Side-chain replacements in a nanobody directed at a bacterial globin domain

The target was a bacterial globin domain-containing protein.

Target sequence: MDEPTPKELFLQSVSRCVGIEAFIPSFYDRFLASSEEIRAKFRFTDFEKQNKMLARSLELCACATAGEAESLAEINERATTHNRDHMNIEPRLYDTWLDSIVETASEFDDEWTDAIEAAWRRILGHVVQRMVRKY

Starting nanobody, numbered sequentially like the target: QVQLQESGGGLVQPGGSLRLSCAASGGTSNTFSMSWVRQAPGEGREWVSSILIMTGSTFYADSVKGRFTIARDNVKNTLYLLMDSLKSDDTAVYYCAKSERYGKKLEFDHWGQGTQVTVSS

Predicted starting complex, target first:
Amino acid sequence: MDEPTPKELFLQSVSRCVGIEAFIPSFYDRFLASSEEIRAKFRFTDFEKQNKMLARSLELCACATAGEAESLAEINERATTHNRDHMNIEPRLYDTWLDSIVETASEFDDEWTDAIEAAWRRILGHVVQRMVRKY
Amino acid sequence: QVQLQESGGGLVQPGGSLRLSCAASGGTSNTFSMSWVRQAPGEGREWVSSILIMTGSTFYADSVKGRFTIARDNVKNTLYLLMDSLKSDDTAVYYCAKSERYGKKLEFDHWGQGTQVTVSS
């Protein structure tokens, strides 16, 4: 059997995590707990809507491995635009965002490995890097 | 040093309502979630509902969805469970619990003493 690619590892892990109702709300709770600045930015947020938007963003990031047609760069660009339009977080906080989602995924994915963590960081890191460059 | 004290239990008829309270004291700085867990006679503990502290996101067991509402008063540091449309199957001791960590499996670091809810005609 061939080893799964980073994209396949990410897709499989995202599918396991997003299928758990508490996963995305736990990420936001961790993210908001990390600093007062972040809490202030989300003070009036409708988290029901915000949770759905993040789930959509993770699915878009994962779709590149499904062979659905579009390049990883194009998928990452759509995910970057979606996140930028709906999160409105300054670029200096993107590392905290990435650390928060990865740590939360590690707590929710029963199959978590170092290879899966590297896949999350590689794929979502491209999205974060693109958001930083465009700011 | 954390203390959780439940109140508001009692005897109620099927279809009735109750409001449980849980007063928390002794420091809550590391709290990620607060929860209600119940235990019926002769059974293990069953998770009922949770609320996340920072976002206010709420979760419910399928057995209580649509009937129970969890809420928290941040100023009074008090957790509530509003129970509507009560059934005999809801008869249990209800515990307030808090967790300092998240994960797929809920782990509770502190527990209250419990309050009895009895639903019978």

All structures and outcomes described here were predicted by computation, and none was measured.

1. Changing binder tyrosine 102 to lysine was predicted to impair engagement with the target. In the starting design, this CDR3 tyrosine lay against target Ser26 and Asp29 and hydrogen bonded to the latter. Although lysine could in principle pair with that aspartate, the mutant could not be placed reliably, so contacts offered no explanation. The starting design remained the current lead.

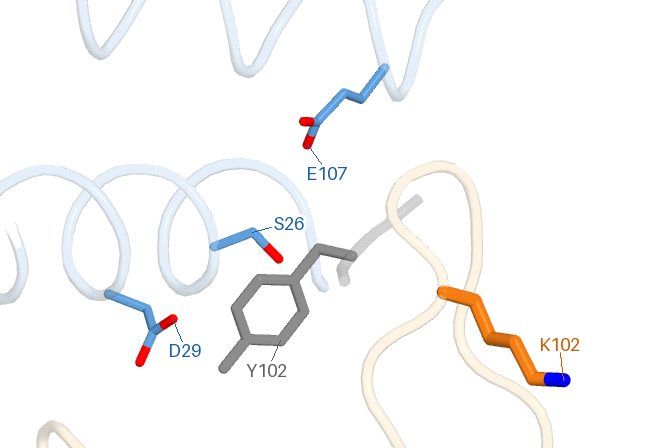
Tyrosine 102 to lysine, with the old side chain in gray, the new one in orange, and target Ser26, Asp29 and Glu107 in blue. The close-ups each come from a single predicted structure, whose polar contacts are dashed; the text counts only contacts that most of the models share.

2. With phenylalanine 59 to histidine, tyrosine 102 to histidine and lysine 104 to methionine introduced, the binder's predicted affinity fell. Phe59, in CDR2, had covered target Glu21, Ala22 and Pro25, while Lys104, in CDR3, had met target Ile20 and formed a salt bridge with Asp110. Methionine cannot make that bridge, but the mutant had no dependable binding geometry and no single replacement could be blamed. None was kept.

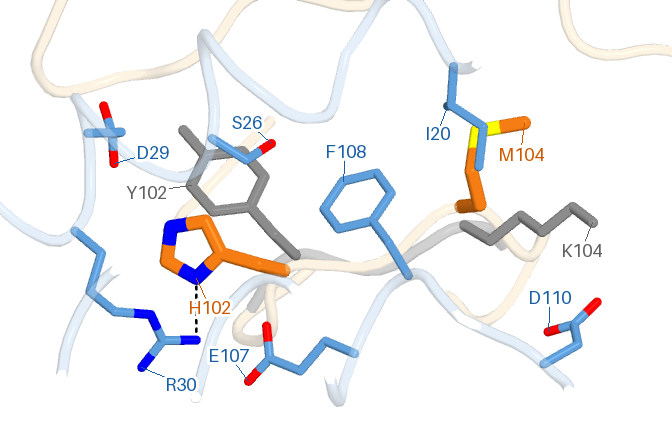
Tyrosine 102 to histidine and lysine 104 to methionine, with target Ile20, Ser26, Asp29 and Asp110.

3. For binder tyrosine 102 to arginine, computed affinity was diminished relative to the current lead. As with lysine, no trustworthy arrangement emerged to succeed the contacts with target Ser26 and Asp29. The two results suggested that a flexible, positively charged side chain suited this position poorly, perhaps because target Arg30 lay nearby.

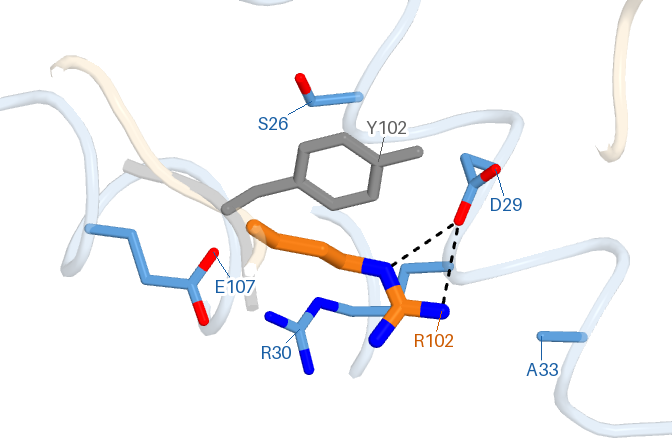
Tyrosine 102 to arginine, with target Ser26, Asp29 and Arg30.

4. Introducing tyrosine 102 to leucine into the binder left predicted binding about steady. Leucine gave up the hydrogen bond to target Asp29 but rested against Ser26 and Arg30. Nonpolar bulk along this target helix therefore appeared able to stand in for the ring and its hydroxyl. The current lead kept its tyrosine.

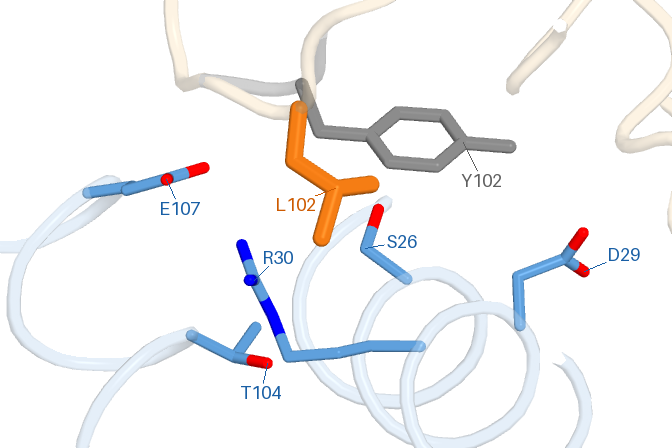
Tyrosine 102 to leucine, with target Ser26, Asp29 and Arg30.

5. When leucine 52 to tyrosine was introduced in CDR2, the computed verdict for binding was improvement. Leucine had touched target Pro25 and Asp29; tyrosine preserved these contacts and extended to Ser26, with which it formed a hydrogen bond. Binder Tyr102 also gained a hydrogen bond to the backbone of target Asp29. A larger ring bearing a polar group probably matched this partly polar helical surface more fully. The mutant became the current lead.

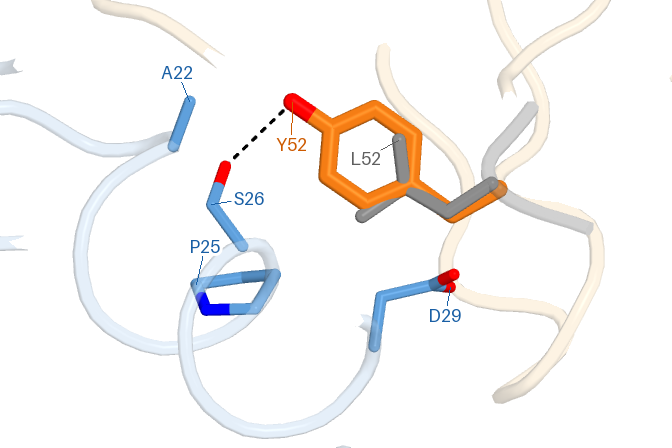
Leucine 52 to tyrosine, with target Pro25, Ser26 and Asp29.

6. The modelled grip of the mutant carrying methionine 54 to tyrosine and glutamate 100 to aspartate tightened. In CDR2, Tyr54 retained methionine's backbone hydrogen bond to target Asp29 and its contacts with Asp29, Leu32 and Ala33, and additionally reached Arg39. CDR3 position 100 made no persistent contact in either form, and binder Tyr102 lost its bond to the target Asp29 backbone. The ring's reach toward arginine was the likelier source of the gain, although it was not tested alone. Both replacements entered the current lead.

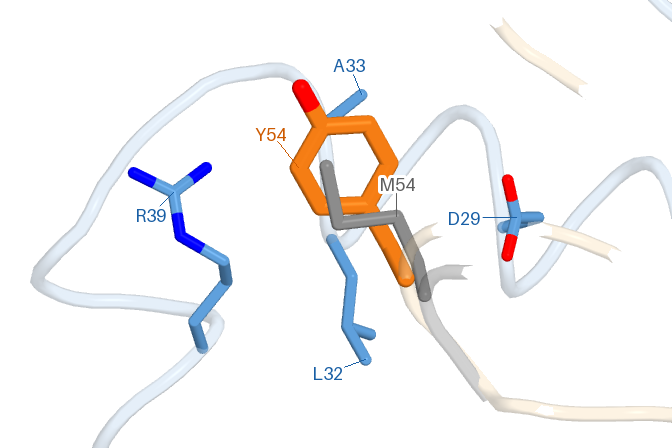
Methionine 54 to tyrosine, with target Asp29, Leu32, Ala33 and Arg39.

7. When the binder took on tyrosine 54 to histidine and serine 57 to valine, its predicted engagement was impaired. The smaller histidine kept the backbone bond to target Asp29 but no longer met Leu32 or Arg39. Also in CDR2, Val57 settled against target Phe47, whereas serine had only grazed Pro25. The losses at position 54 may have outweighed this new contact, and the pair was discarded.

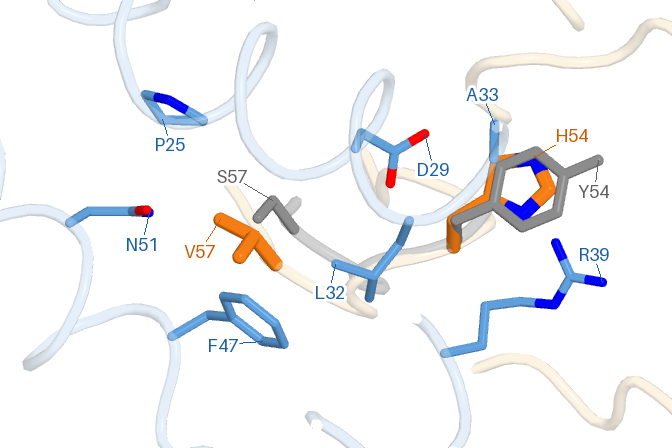
Tyrosine 54 to histidine and serine 57 to valine, with target Pro25, Leu32, Arg39 and Phe47.

8. With tyrosine 102 to threonine introduced, the binder's computed affinity fell. Tyrosine had spanned target Ser26, Asp29 and Arg30. Threonine still touched Ser26 and formed hydrogen bonds to target Arg30 and Glu107, but lost Asp29. Given the earlier tolerance of leucine, new polar bonds seemed a poor substitute for side-chain bulk.

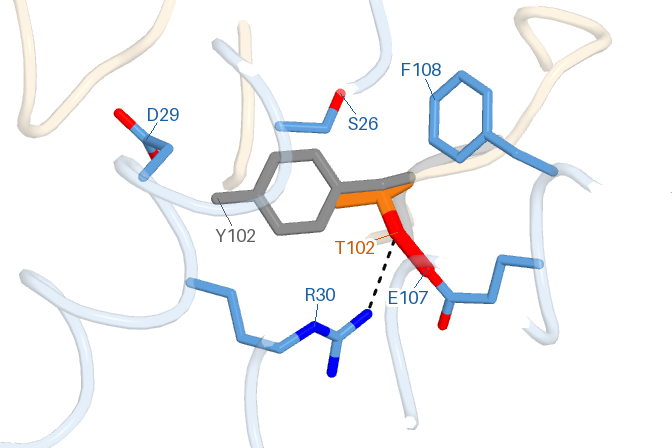
Tyrosine 102 to threonine, with target Ser26, Asp29, Arg30 and Glu107.

9. For threonine 55 to isoleucine combined with tyrosine 102 to alanine, the binder's predicted affinity dropped below that of the current lead. In CDR2, Ile55 added target Pro25 and Leu32 to threonine's contacts with Tyr28, Asp29 and Phe47, but forfeited the side-chain hydrogen bond to Asp29. Ala102 scarcely reached the target, although binder Phe32 now leaned on target Ser26 and Asp29. Removal of the tyrosine ring plausibly dominated, leaving the value of isoleucine unresolved.

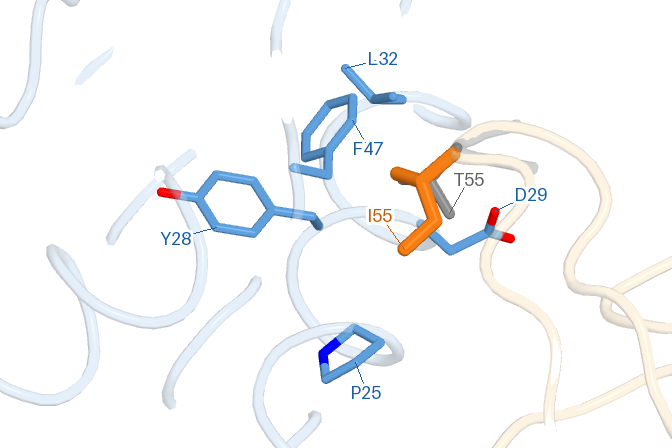
Threonine 55 to isoleucine, with target Pro25, Tyr28, Asp29, Leu32 and Phe47.

10. Introducing tyrosine 52 to leucine and tyrosine 102 to glutamate into the binder gave looser predicted binding. The reversion removed position 52's hydrogen bond to target Ser26. Glu102 left target Ser26 and Asp29, lying instead against Arg30 and Glu107, with a salt bridge to Arg30 and a hydrogen bond to target Thr104. Binder Phe32 also gained contact with target Ser26. These additions apparently did not make up for the missing rings, and the current lead stood.

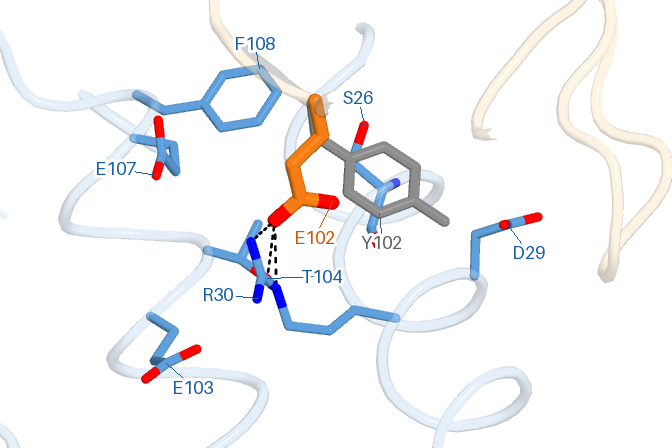
Tyrosine 102 to glutamate, with target Arg30, Thr104 and Glu107.

11. When phenylalanine 32 to threonine, tyrosine 52 to tryptophan and threonine 55 to glutamate were introduced into the binder, the predicted verdict was improvement. Trp52 maintained the hydrogen bond to target Ser26 and covered Ala22 as well as Pro25 and Asp29. Glu55 exchanged threonine's side-chain bond to target Asp29 for one to Asn51 and added contact with Pro25. CDR1 position 32 remained marginal. Elsewhere, the backbone of binder Ile53 bonded to target Asp29, and binder Ser57 closed against target Pro25. CDR2 thus seemed to fit more snugly, though credit could not be divided among the replacements. All three passed into the current lead.

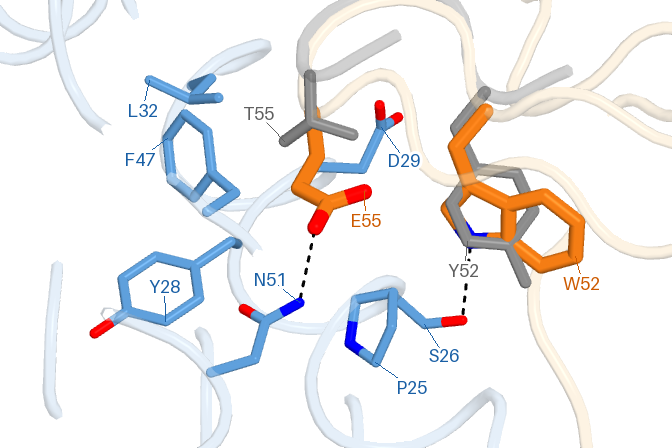
Threonine 55 to glutamate and tyrosine 52 to tryptophan, with target Pro25, Ser26, Asp29, Phe47 and Asn51.

12. The modelled grip of the mutant bearing tyrosine 54 to phenylalanine and glycine 103 to phenylalanine loosened greatly. Phe54 reproduced the tyrosine's contacts. In CDR3, Gly103 had brushed target Glu107 and Phe108, but Phe103 found no stable partner, and binder Lys104 lost its packing against target Ile20 and Phe108. Bulk in place of glycine may have disturbed the loop, although a role for the missing hydroxyl at position 54 was not excluded.

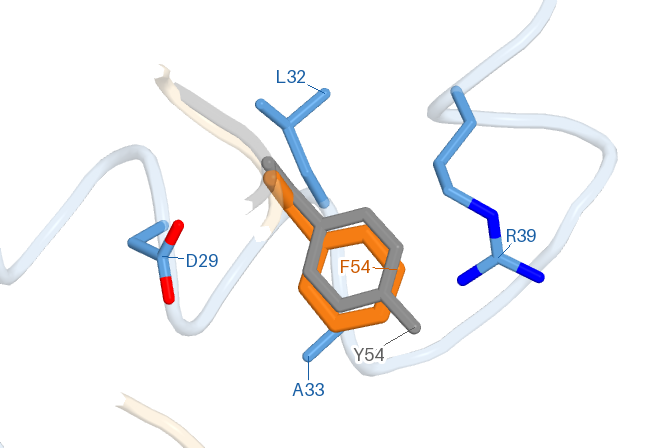
Tyrosine 54 to phenylalanine, with target Asp29, Leu32, Ala33 and Arg39.

13. When the binder took on threonine 32 to aspartate and tyrosine 54 to aspartate, its expected engagement was severely impaired. Both positions had lain near target Asp29, so charge repulsion was a plausible cause, as was loss of the ring that reached target Leu32 and Arg39. The mutant's placement was too uncertain to confirm either explanation.

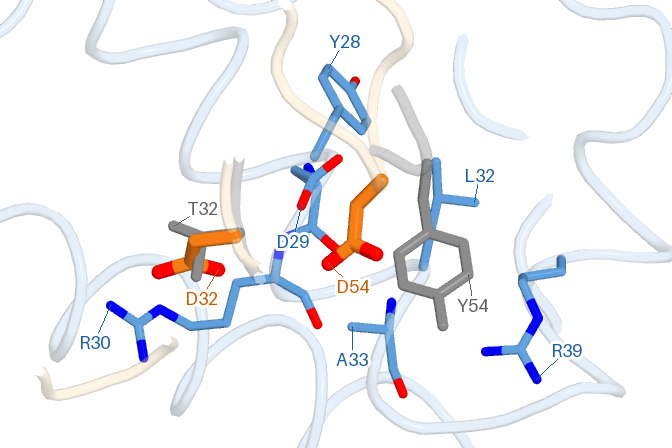
Tyrosine 54 to aspartate and threonine 32 to aspartate, overlaid on the earlier design's pose, with target Asp29, Leu32, Ala33 and Arg39.

14. With tyrosine 54 to methionine and glutamate 55 to threonine introduced, the binder's predicted affinity fell. Met54 lacked the contacts with target Leu32 and Arg39, while Thr55 regained its side-chain bond to target Asp29 but lost Pro25 and Asn51. The supporting contacts of binder Ile53 and Ser57 also disappeared. This double reversion supported the joint value of Tyr54 and Glu55, which were retained.

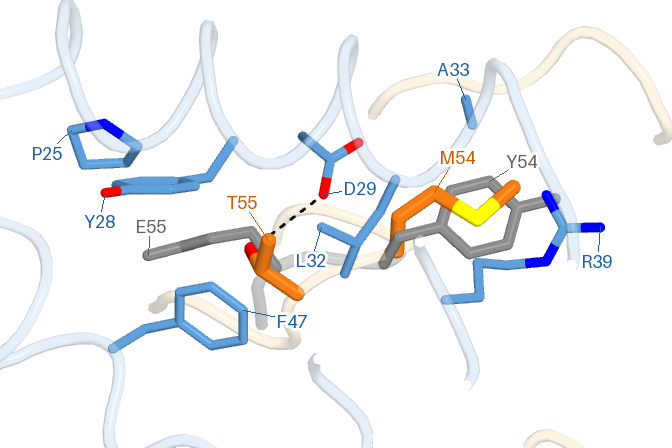
Glutamate 55 to threonine and tyrosine 54 to methionine, with target Pro25, Asp29, Leu32 and Arg39.

15. For binder phenylalanine 59 to asparagine, computed affinity was diminished relative to the current lead. The ring had stretched across target Glu21, Ala22 and Pro25, whereas asparagine only skimmed Glu21. Binder Trp52 now lay against target Ser26 without a hydrogen bond, and binder Ser57 lost target Pro25, although binder Lys104 gained packing against target Asp110. A broad nonpolar face at position 59 probably helped to seat the neighbouring CDR2 residues.

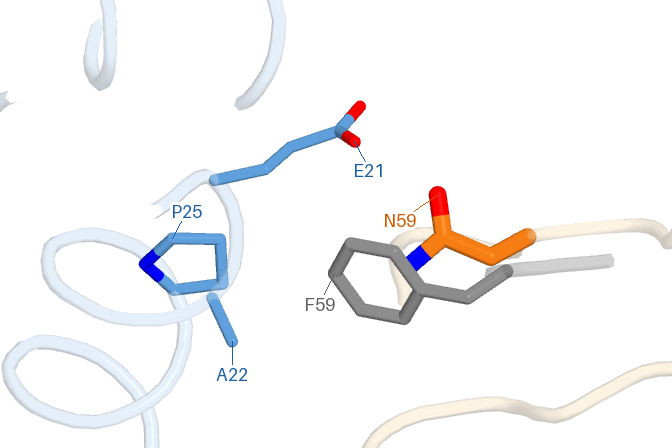
Phenylalanine 59 to asparagine, with target Glu21, Ala22 and Pro25.

16. Introducing tyrosine 102 to arginine and glycine 103 to isoleucine into the binder gave far looser predicted binding. Tyr102 had lain along target Ser26, Asp29 and Arg30, hydrogen bonding to Asp29 and the Arg30 backbone. No reliable complex was obtained for comparison, but the outcome agreed with earlier mutants carrying positive charge at position 102 or bulk at 103.

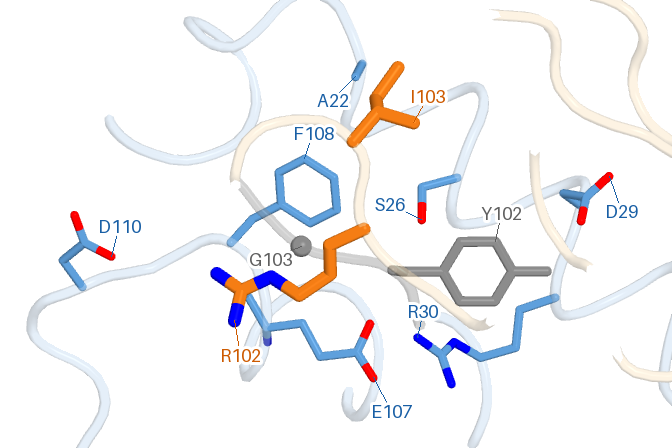
Tyrosine 102 to arginine and glycine 103 to isoleucine, with target Ser26, Asp29, Arg30, Glu107 and Phe108.

The best design overall was mutant 11, which combined phenylalanine 32 to threonine, leucine 52 to tryptophan, methionine 54 to tyrosine, threonine 55 to glutamate and glutamate 100 to aspartate. Its predicted binding was far better than that of the starting nanobody, although confidence in the modelled interface was moderate.

Final sequence: QVQLQESGGGLVQPGGSLRLSCAASGGTSNTTSMSWVRQAPGEGREWVSSIWIYEGSTFYADSVKGRFTIARDNVKNTLYLLMDSLKSDDTAVYYCAKSDRYGKKLEFDHWGQGTQVTVSS

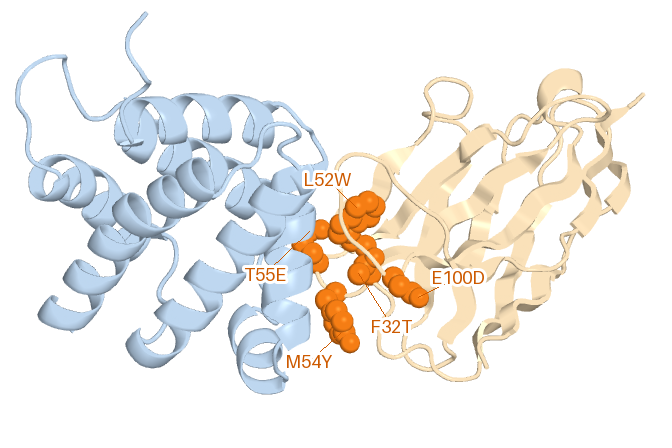
The final complex, with the target in pale blue, the binder in pale orange, and side chains that differ from the start as orange spheres.

Overall, the predictions favored a binder whose CDR2 covered the target helix around Pro25 and Asp29, with backbone hydrogen bonds from binder positions 53 to 55 converging on that aspartate. The preferred side chains were an aromatic at 52 able to hydrogen bond to target Ser26, tyrosine at 54 reaching target Leu32 and Arg39, glutamate at 55 extending to target Phe47 and Asn51, and phenylalanine at 59. The preferences at 54 and 55 rested on combined replacements, and no independent benefit was shown at binder positions 32 or 100.

In CDR3, the predictions favored a bulky, uncharged residue at 102, either tyrosine or leucine, and, less certainly, retention of Gly103 and of Lys104 with its salt bridge to target Asp110. They weighed against charged or small residues at 102, smaller polar residues at 54 and 59, and probably large side chains at 103.